# Editing a minibinder against Protein ninG

Target, Protein ninG: MTLKATRRKCKACREWFKPVMASQLVCSIPCAKAAGQSLKANKRAAERRKETREAKRRLKTRSDHMRDAQKAFNAYIRERDQGRPCISCGRNDGEVRAQAVGGTWDCGHYRSVGASPELRFEPLNAHRQCKRCNRDMSGRVVDYRINLIERIGQAAVDWLEGPHDPKKYTIQDLIEIKLAFTKMKRELEKEKA

Starting minibinder: SVSEVLRRFYEKAKKALERGDREEFEFYFEEFLKYFFKSSNLSREDIELYRKIWRLYFRFRRR

Predicted complex (target, then binder):
């Protein structure tokens, strides 16, 4: 417990040296300067990362929240309709996979988001649809409607086609919608386990 | 019948909400939606119950 430590690694250059006192952490004046500059640079980097995170949080817009809510809703619809054929063409999972090219499923809206924004997050208005029908055949609406009536009934389709009150979504509304459909998807997944 | 089952789930969810029983409300809300989307050829009454239970849900989440 003397101050005569035999050797210590320099904090800057990592070379072994003999310190003249227990508090000496660097082997030379150039190394002391380098260590101070490195510590200052690390502190500045940490401050910049914190500032960037705060700026990104302030910049998250209604559009970003809308996208997140839409993703959660679409994922719920695909989970709800797992095992059901494409609402438009009737192809099942095997047949859609056999079509090759990105044989994943879309969430197809009966009343489009553009024409009927008030039905954007309405589960009766959305059903699992293969990418070919949704993207390549512009939603294939005539077949969609025929099969939708068979699936949910004329009364439900009449309601979808009838008048609906306009909706404006606050950021808080969109956060709540995202949470709701995320939870509902998770609960459906548990039922299958 | 489908409407009888949906009515029962709706009433149980509504009563749970009135008591502040969060877990019971979520259970019957989820059971309602599962049964609703498994059913075919839904009636006008079924659609109305569906709209009502969604109104309860958003009131519950907002408190």
């Amino acid at each position: 417990m003397t101050l005569k430590a035999t050797r210590r690694k320099c904090k800057a250059c990592r070379e072994w040296f003999k310190p003249v006192m227990a508090s000496q952490l660097v082997c030379s004046i150039p190394c002391a300067k380098a260590a101070g500059q490195s510590l200052k640079a690390n502190k500045r980097a940490a401050e910049r990362r914190k500032e960037t995170r705060e700026a990104k949080r302030r910049l998250k817009t209604r559009s970003d929240h809308m996208r997140d809510a839409q993703k959660a809703f679409n994922a719920y619809i695909r989970e709800r309709d797992q095992g059901r054929p494409c609402i438009s063409c009737g192809r099942n999972d095997g047949e859609v996979r056999a079509q090759a090219v990105g044989g994943t499923w879309d969430c197809g809206h009966y009343r489009s988001v553009g024409a009927s924004p008030e039905l954007r997050f309405e589960p009766l208005n959305a059903h699992r649809q293969c990418k070919r029908c949704n993207r390549d055949m512009s939603g294939r609406v005539v077949d969609y409607r025929i099969n939708l009536i068979e699936r949910i009934g004329q009364a439900a389709v009449d309601w979808l086609e009838g008048p609906h009150d306009p909706k404006k979504y606050t950021i808080q509304d969109l956060i709540e919608i995202k949470l709701a459909f995320t939870k509902m998807k998770r609960e459906l997944e548990k039922e299958k386990a | 019948s489908v409407s009888e089952v949906l009515r029962r789930f709706y009433e149980k969810a509504k009563k749970a909400l009135e008591r502040g029983d969060r877990e019971e409300f979520e259970f019957y809300f989820e059971e309602f939606l599962k049964y609703f989307f498994k059913s075919s050829n839904l009636s006008r009454e079924d659609i109305e119950l569906y709209r009502k239970i969604w109104r309860l849900y958003f009131r519950f989440r907002r408190r």

Every structure and outcome here is a computed prediction, with no binding measurements behind it.

## Step 1: E48Q and Y50S

Both edits fall in the binder's third helix. Glu48 has no consistent contact with the target, while Tyr50 hydrogen-bonds to target Glu122 and lies against both it and Leu124.

Computed binding drops sharply, and the binder no longer has a reliable predicted position. Losing the tyrosine's ring and reach is the likelier cause, though this pair cannot separate the two edits. The starting design stays.

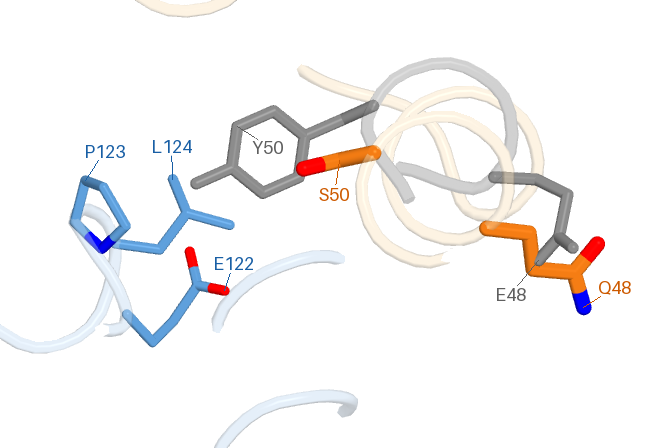
Y50S and E48Q with target Glu122, Pro123 and Leu124, showing old side chains in gray, new ones in orange and target residues in blue. Only one of the repeated predictions is pictured each time, with dashes for its possible hydrogen bonds; the description keeps to bonds found in a majority of the models.

## Step 2: Y50L

Binder Tyr50, the partner of target Glu122 and Leu124, now changes alone to leucine.

This variant scores far below the starting design and is dropped. Again the model cannot place the binder with confidence. Leucine is hydrophobic and serine has a hydroxyl, but neither substitutes here, which suggests the site needs a long aromatic side chain with a hydrogen-bonding tip.

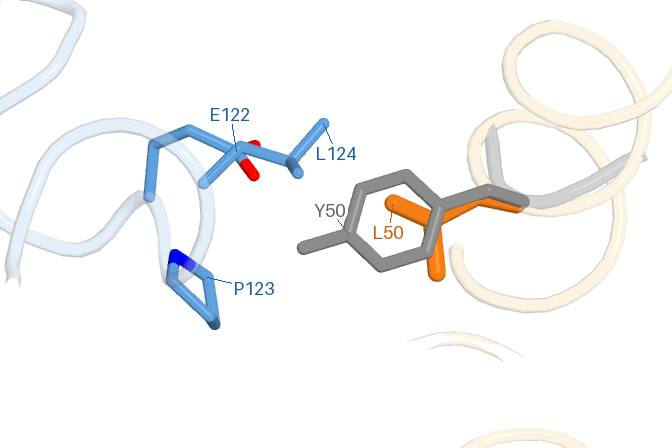
Y50L laid onto the earlier design's pose, beside target Glu122, Pro123 and Leu124.

## Step 3: Y57Q

Further along the third helix, binder Tyr57 rests on target Ala180.

Glutamine here is predicted to destabilize the complex severely, so tyrosine stays. Gln57 only grazes target Ala180 and Met184, and binder Glu30 loses its salt bridge to target Lys183. A flexible, polar side chain probably covers this nonpolar patch less well than a broad ring.

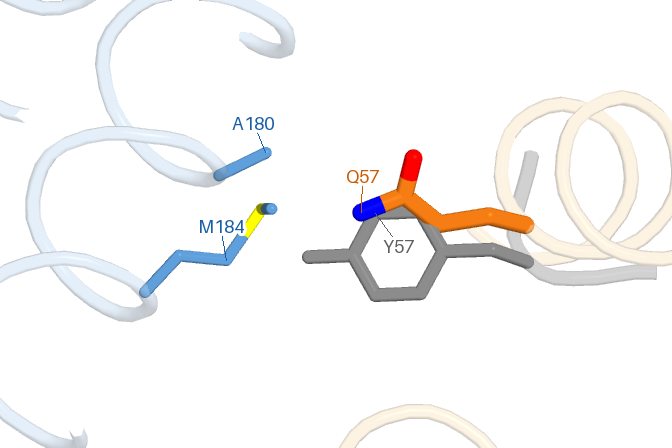
Y57Q beside target Ala180 and Met184.

## Step 4: R61L

Binder Arg61, near the end of the third helix, makes only glancing contact with target Leu179.

Computed binding goes up, and R61L is carried forward. Leu61 settles against target Ala180, a nonpolar surface that plausibly suits it better than arginine. Elsewhere, binder Phe29 meets target Met184, and binder Ser40 gains a backbone hydrogen bond to target Gly153. The gain comes despite binder Glu30 losing its salt bridge to target Lys183 and approaching the like-charged Glu191.

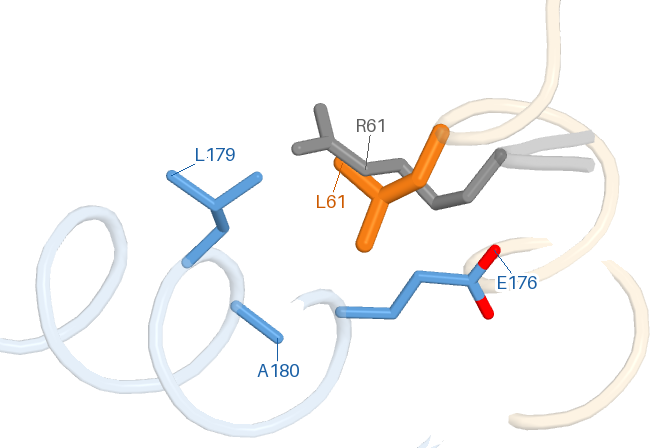
R61L with target Glu176, Leu179 and Ala180.

## Step 5: R62G

The neighboring binder residue, Arg62, lies against target Glu176 and forms a salt bridge with it.

The variant scores below the best design so far and is set aside. Gly62 has no lasting target contact, and the Phe29 and Ser40 contacts gained in step 4 disappear. Losing the charge pair is a likely cause, and glycine may also loosen the helix end.

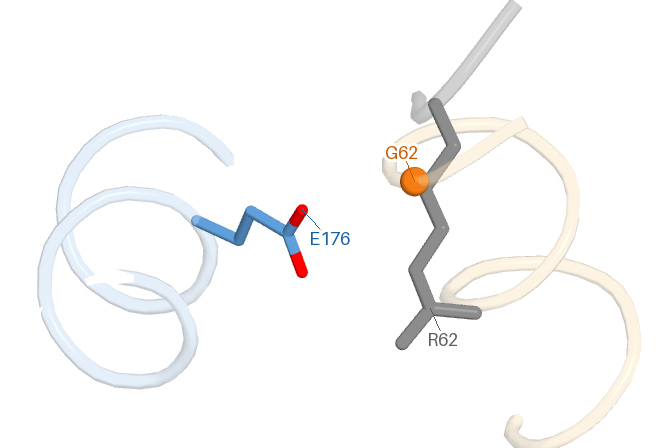
R62G next to target Glu176.

## Step 6: L42Y

Binder Leu42 sits in the loop before the third helix, where its backbone hydrogen-bonds to that of target Ile152.

Computed binding falls steeply, and leucine is retained. Tyr42 keeps the backbone bond and even adds packing with target Leu124 and Ile152. However, binder Ser40 loses its bond to target Gly153, and binder Phe58 loses contact with target Glu176. The larger ring may shift the binder's seating, so extra local contact need not help.

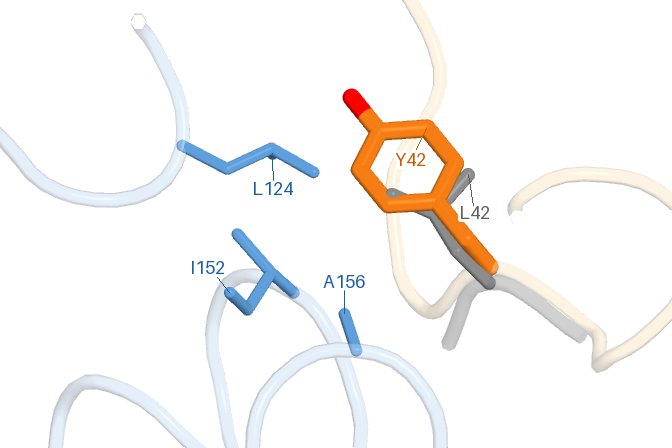
L42Y among target Leu124, Ile152 and Ala156.

## Step 7: R62N

Binder Arg62, salt-bridged to target Glu176, is this time replaced by asparagine.

The edit is predicted to destabilize the complex and is not kept. Asn62 hardly reaches Glu176, and binder Ser40 again loses its backbone bond. Together with the glycine result, this suggests that the position needs arginine's length and positive charge, with polarity alone falling short.

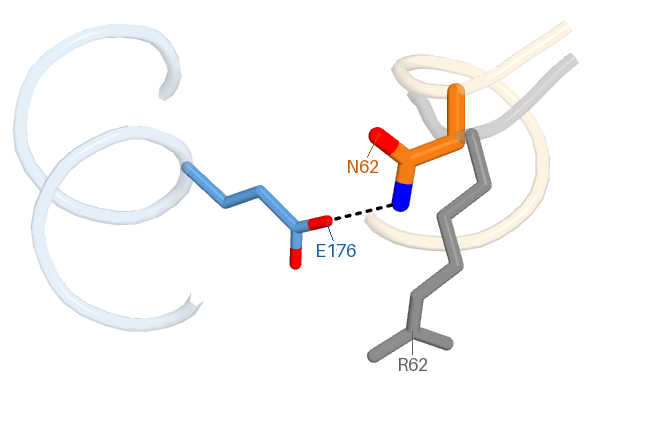
R62N next to target Glu176.

## Step 8: S40P

Binder Ser40, in the loop, makes a backbone-to-backbone hydrogen bond with target Gly153.

Proline raises computed binding and joins R61L in the best design so far. The backbone bond survives, and binder Leu61 picks up contact with target Leu179. Because proline restricts backbone rotation, it may hold the loop in a shape that already fits the target.

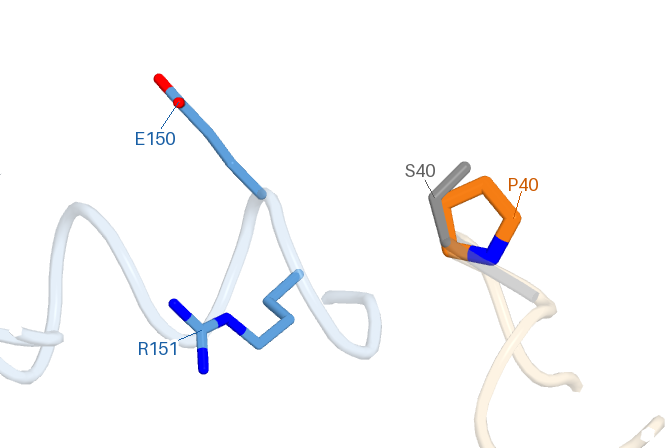
S40P near target Glu150 and Arg151.

## Step 9: L42I and L61W

Binder Leu42 supplies the loop's backbone bond to target Ile152, and binder Leu61 nestles against target Leu179 and Ala180.

The pair scores below the best design so far, so both leucines stay. Ile42 preserves the backbone bond, but Trp61 finds no stable contact. Tryptophan may be too bulky for that spot, although a cost from isoleucine cannot be excluded.

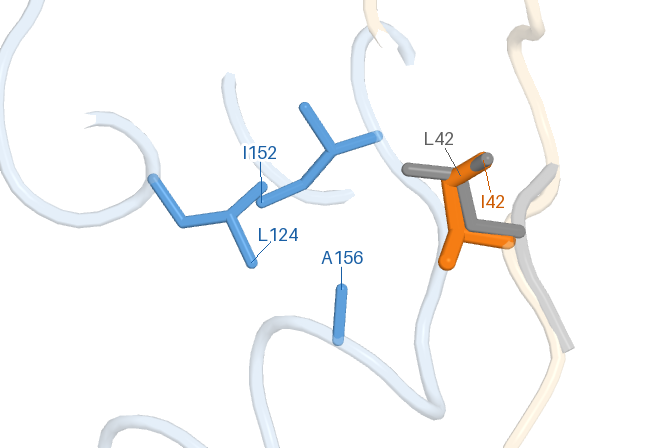
L42I with target Leu124, Ile152 and Ala156.

## Step 10: S43Y

Binder Ser43, also in the loop, just brushes target Ala155.

Tyrosine is predicted to destabilize the complex greatly and is discarded. No trustworthy binding geometry emerges, so there are no new contacts to interpret. A large ring might crowd the target or distort the turn into the third helix.

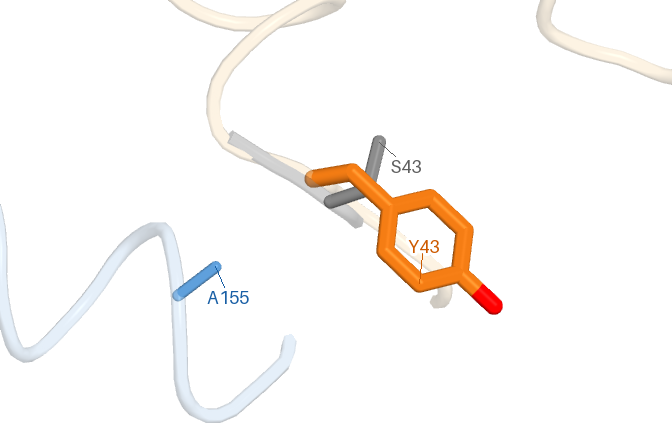
S43Y near target Ala155.

## Step 11: E30F

In the binder's second helix, Glu30 touches target Glu187 and is also close to Glu191, both of which share its negative charge.

Computed binding is essentially unchanged, and the edit is not adopted. Phe30 removes the like-charge pairing and lies along target Glu187, Leu188 and Glu191, but binder Pro40 loses its bond to target Gly153. These effects may cancel.

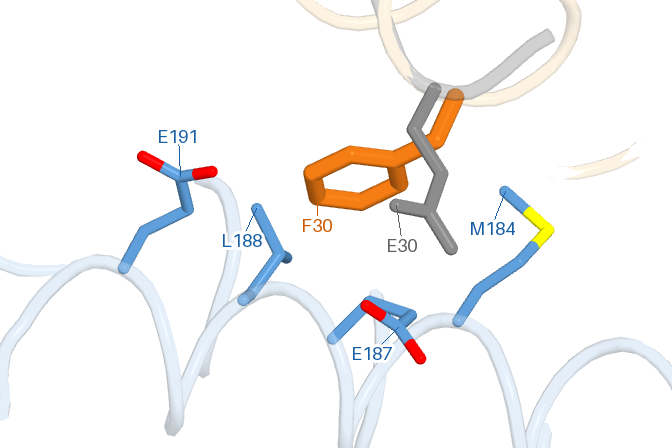
E30F with target Met184, Glu187, Leu188 and Glu191.

## Step 12: F58L

Binder Phe58, in the third helix, covers target Glu176, Ile177 and Ala180.

With leucine, computed binding goes down, so phenylalanine remains. Leu58 makes no persistent contact, and binder Leu61 loses touch with target Leu179. The smaller side chain seems unable to span the surface that the ring covers.

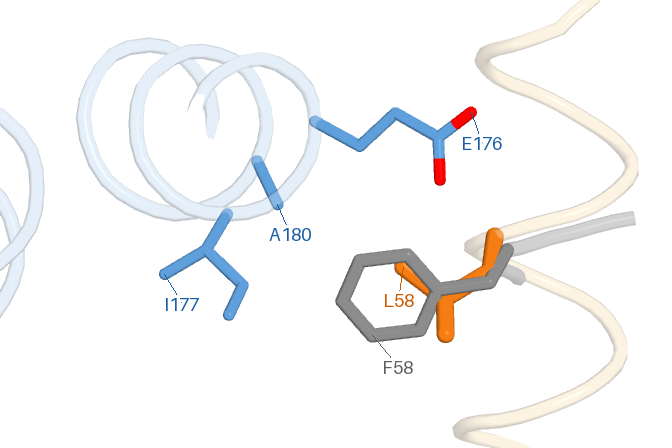
F58L facing target Glu176, Ile177 and Ala180.

## Step 13: S43T and W54M

Binder Ser43 lightly touches target Ala155 from the loop, while binder Trp54 leans on target Phe181 from the third helix.

Together the edits are predicted to stabilize the complex, and both are carried forward. Thr43 still only skims Ala155, and Met54 lies against target Met184. Binder Leu42 gains contact with target Ala156, and binder Leu61 with target Lys183. Flexible methionine may let the helix seat better, or threonine may subtly adjust the loop. Neither edit is tested alone, so the credit cannot be assigned.

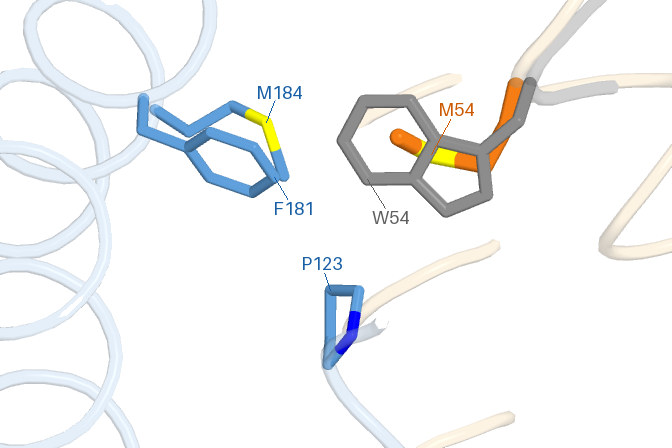
W54M with target Pro123, Phe181 and Met184.

## Step 14: S39N and N41D

Both binder loop residues are at the fringe of the interface, Ser39 near target Arg151 and Ile152, and Asn41 near target Ile152, Gly153 and Gln154.

The variant scores level with the best design so far, which stays in place. Asn39 and Asp41 make the same faint contacts as their predecessors, suggesting that these positions tolerate modest polar swaps.

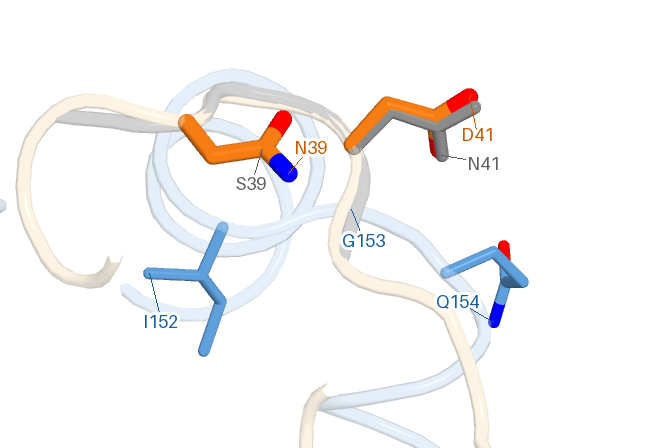
N41D and S39N with target Ile152, Gly153 and Gln154.

## Step 15: F60L

Binder Phe60, late in the third helix, has only marginal contact with target Lys183.

Computed binding holds about steady, and the edit is left out. Leu60 has no regular target contact, and binder Leu61 loses its contact with Lys183. Unlike the ring at position 58, this one appears to contribute little.

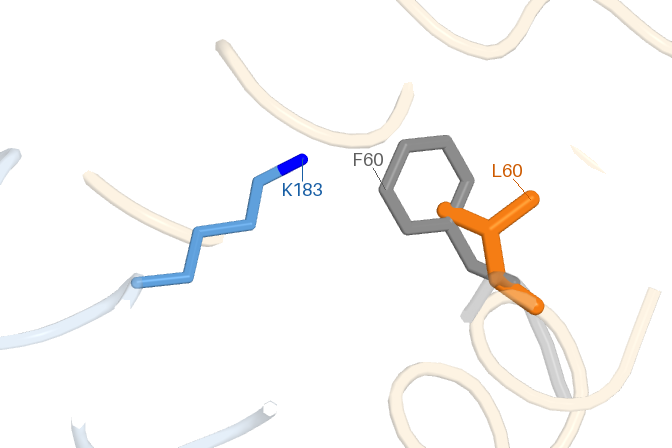
F60L near target Lys183.

## The final design

The best design overall comes from step 13 and carries S40P, S43T, W54M and R61L. It scores far above the start, with a confidently predicted interface.

Final sequence: SVSEVLRRFYEKAKKALERGDREEFEFYFEEFLKYFFKSPNLTREDIELYRKIMRLYFRFLRR

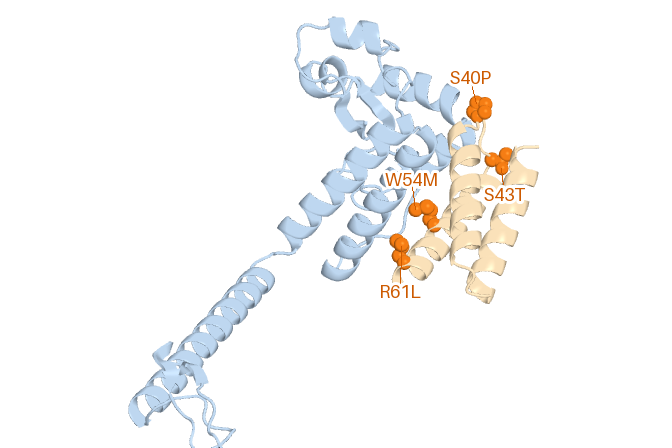
The whole final complex, with the target in pale blue, the binder in pale orange and side chains that differ from the start as orange spheres.

## What this target wants from a binder

The predictions favor aromatic side chains at three binder positions: Tyr50 against target Glu122 and Leu124, Tyr57 over Ala180 and Met184, and Phe58 across Glu176, Ile177 and Ala180. Every smaller replacement tried there lowers computed binding.

Nearby, they favor a medium-sized hydrophobic residue at binder position 61 and a long, positive one at 62 to pair with target Glu176. Met54 fits against target Met184, though its support comes only alongside Thr43.

In the binder's loop, the predictions favor Pro40 and Leu42, whose backbones bond to target Gly153 and Ile152, and a small residue at 43. Binder Phe36 and Phe37 contact target Leu124, and binder Ile47 and Arg51 contact target Trp159, but none of these is tested.

The changes to avoid are tyrosine at binder position 42 or 43, short neutral residues at 62, and probably tryptophan at 61. The swaps tried at 30, 39, 41 and 60 make little predicted difference.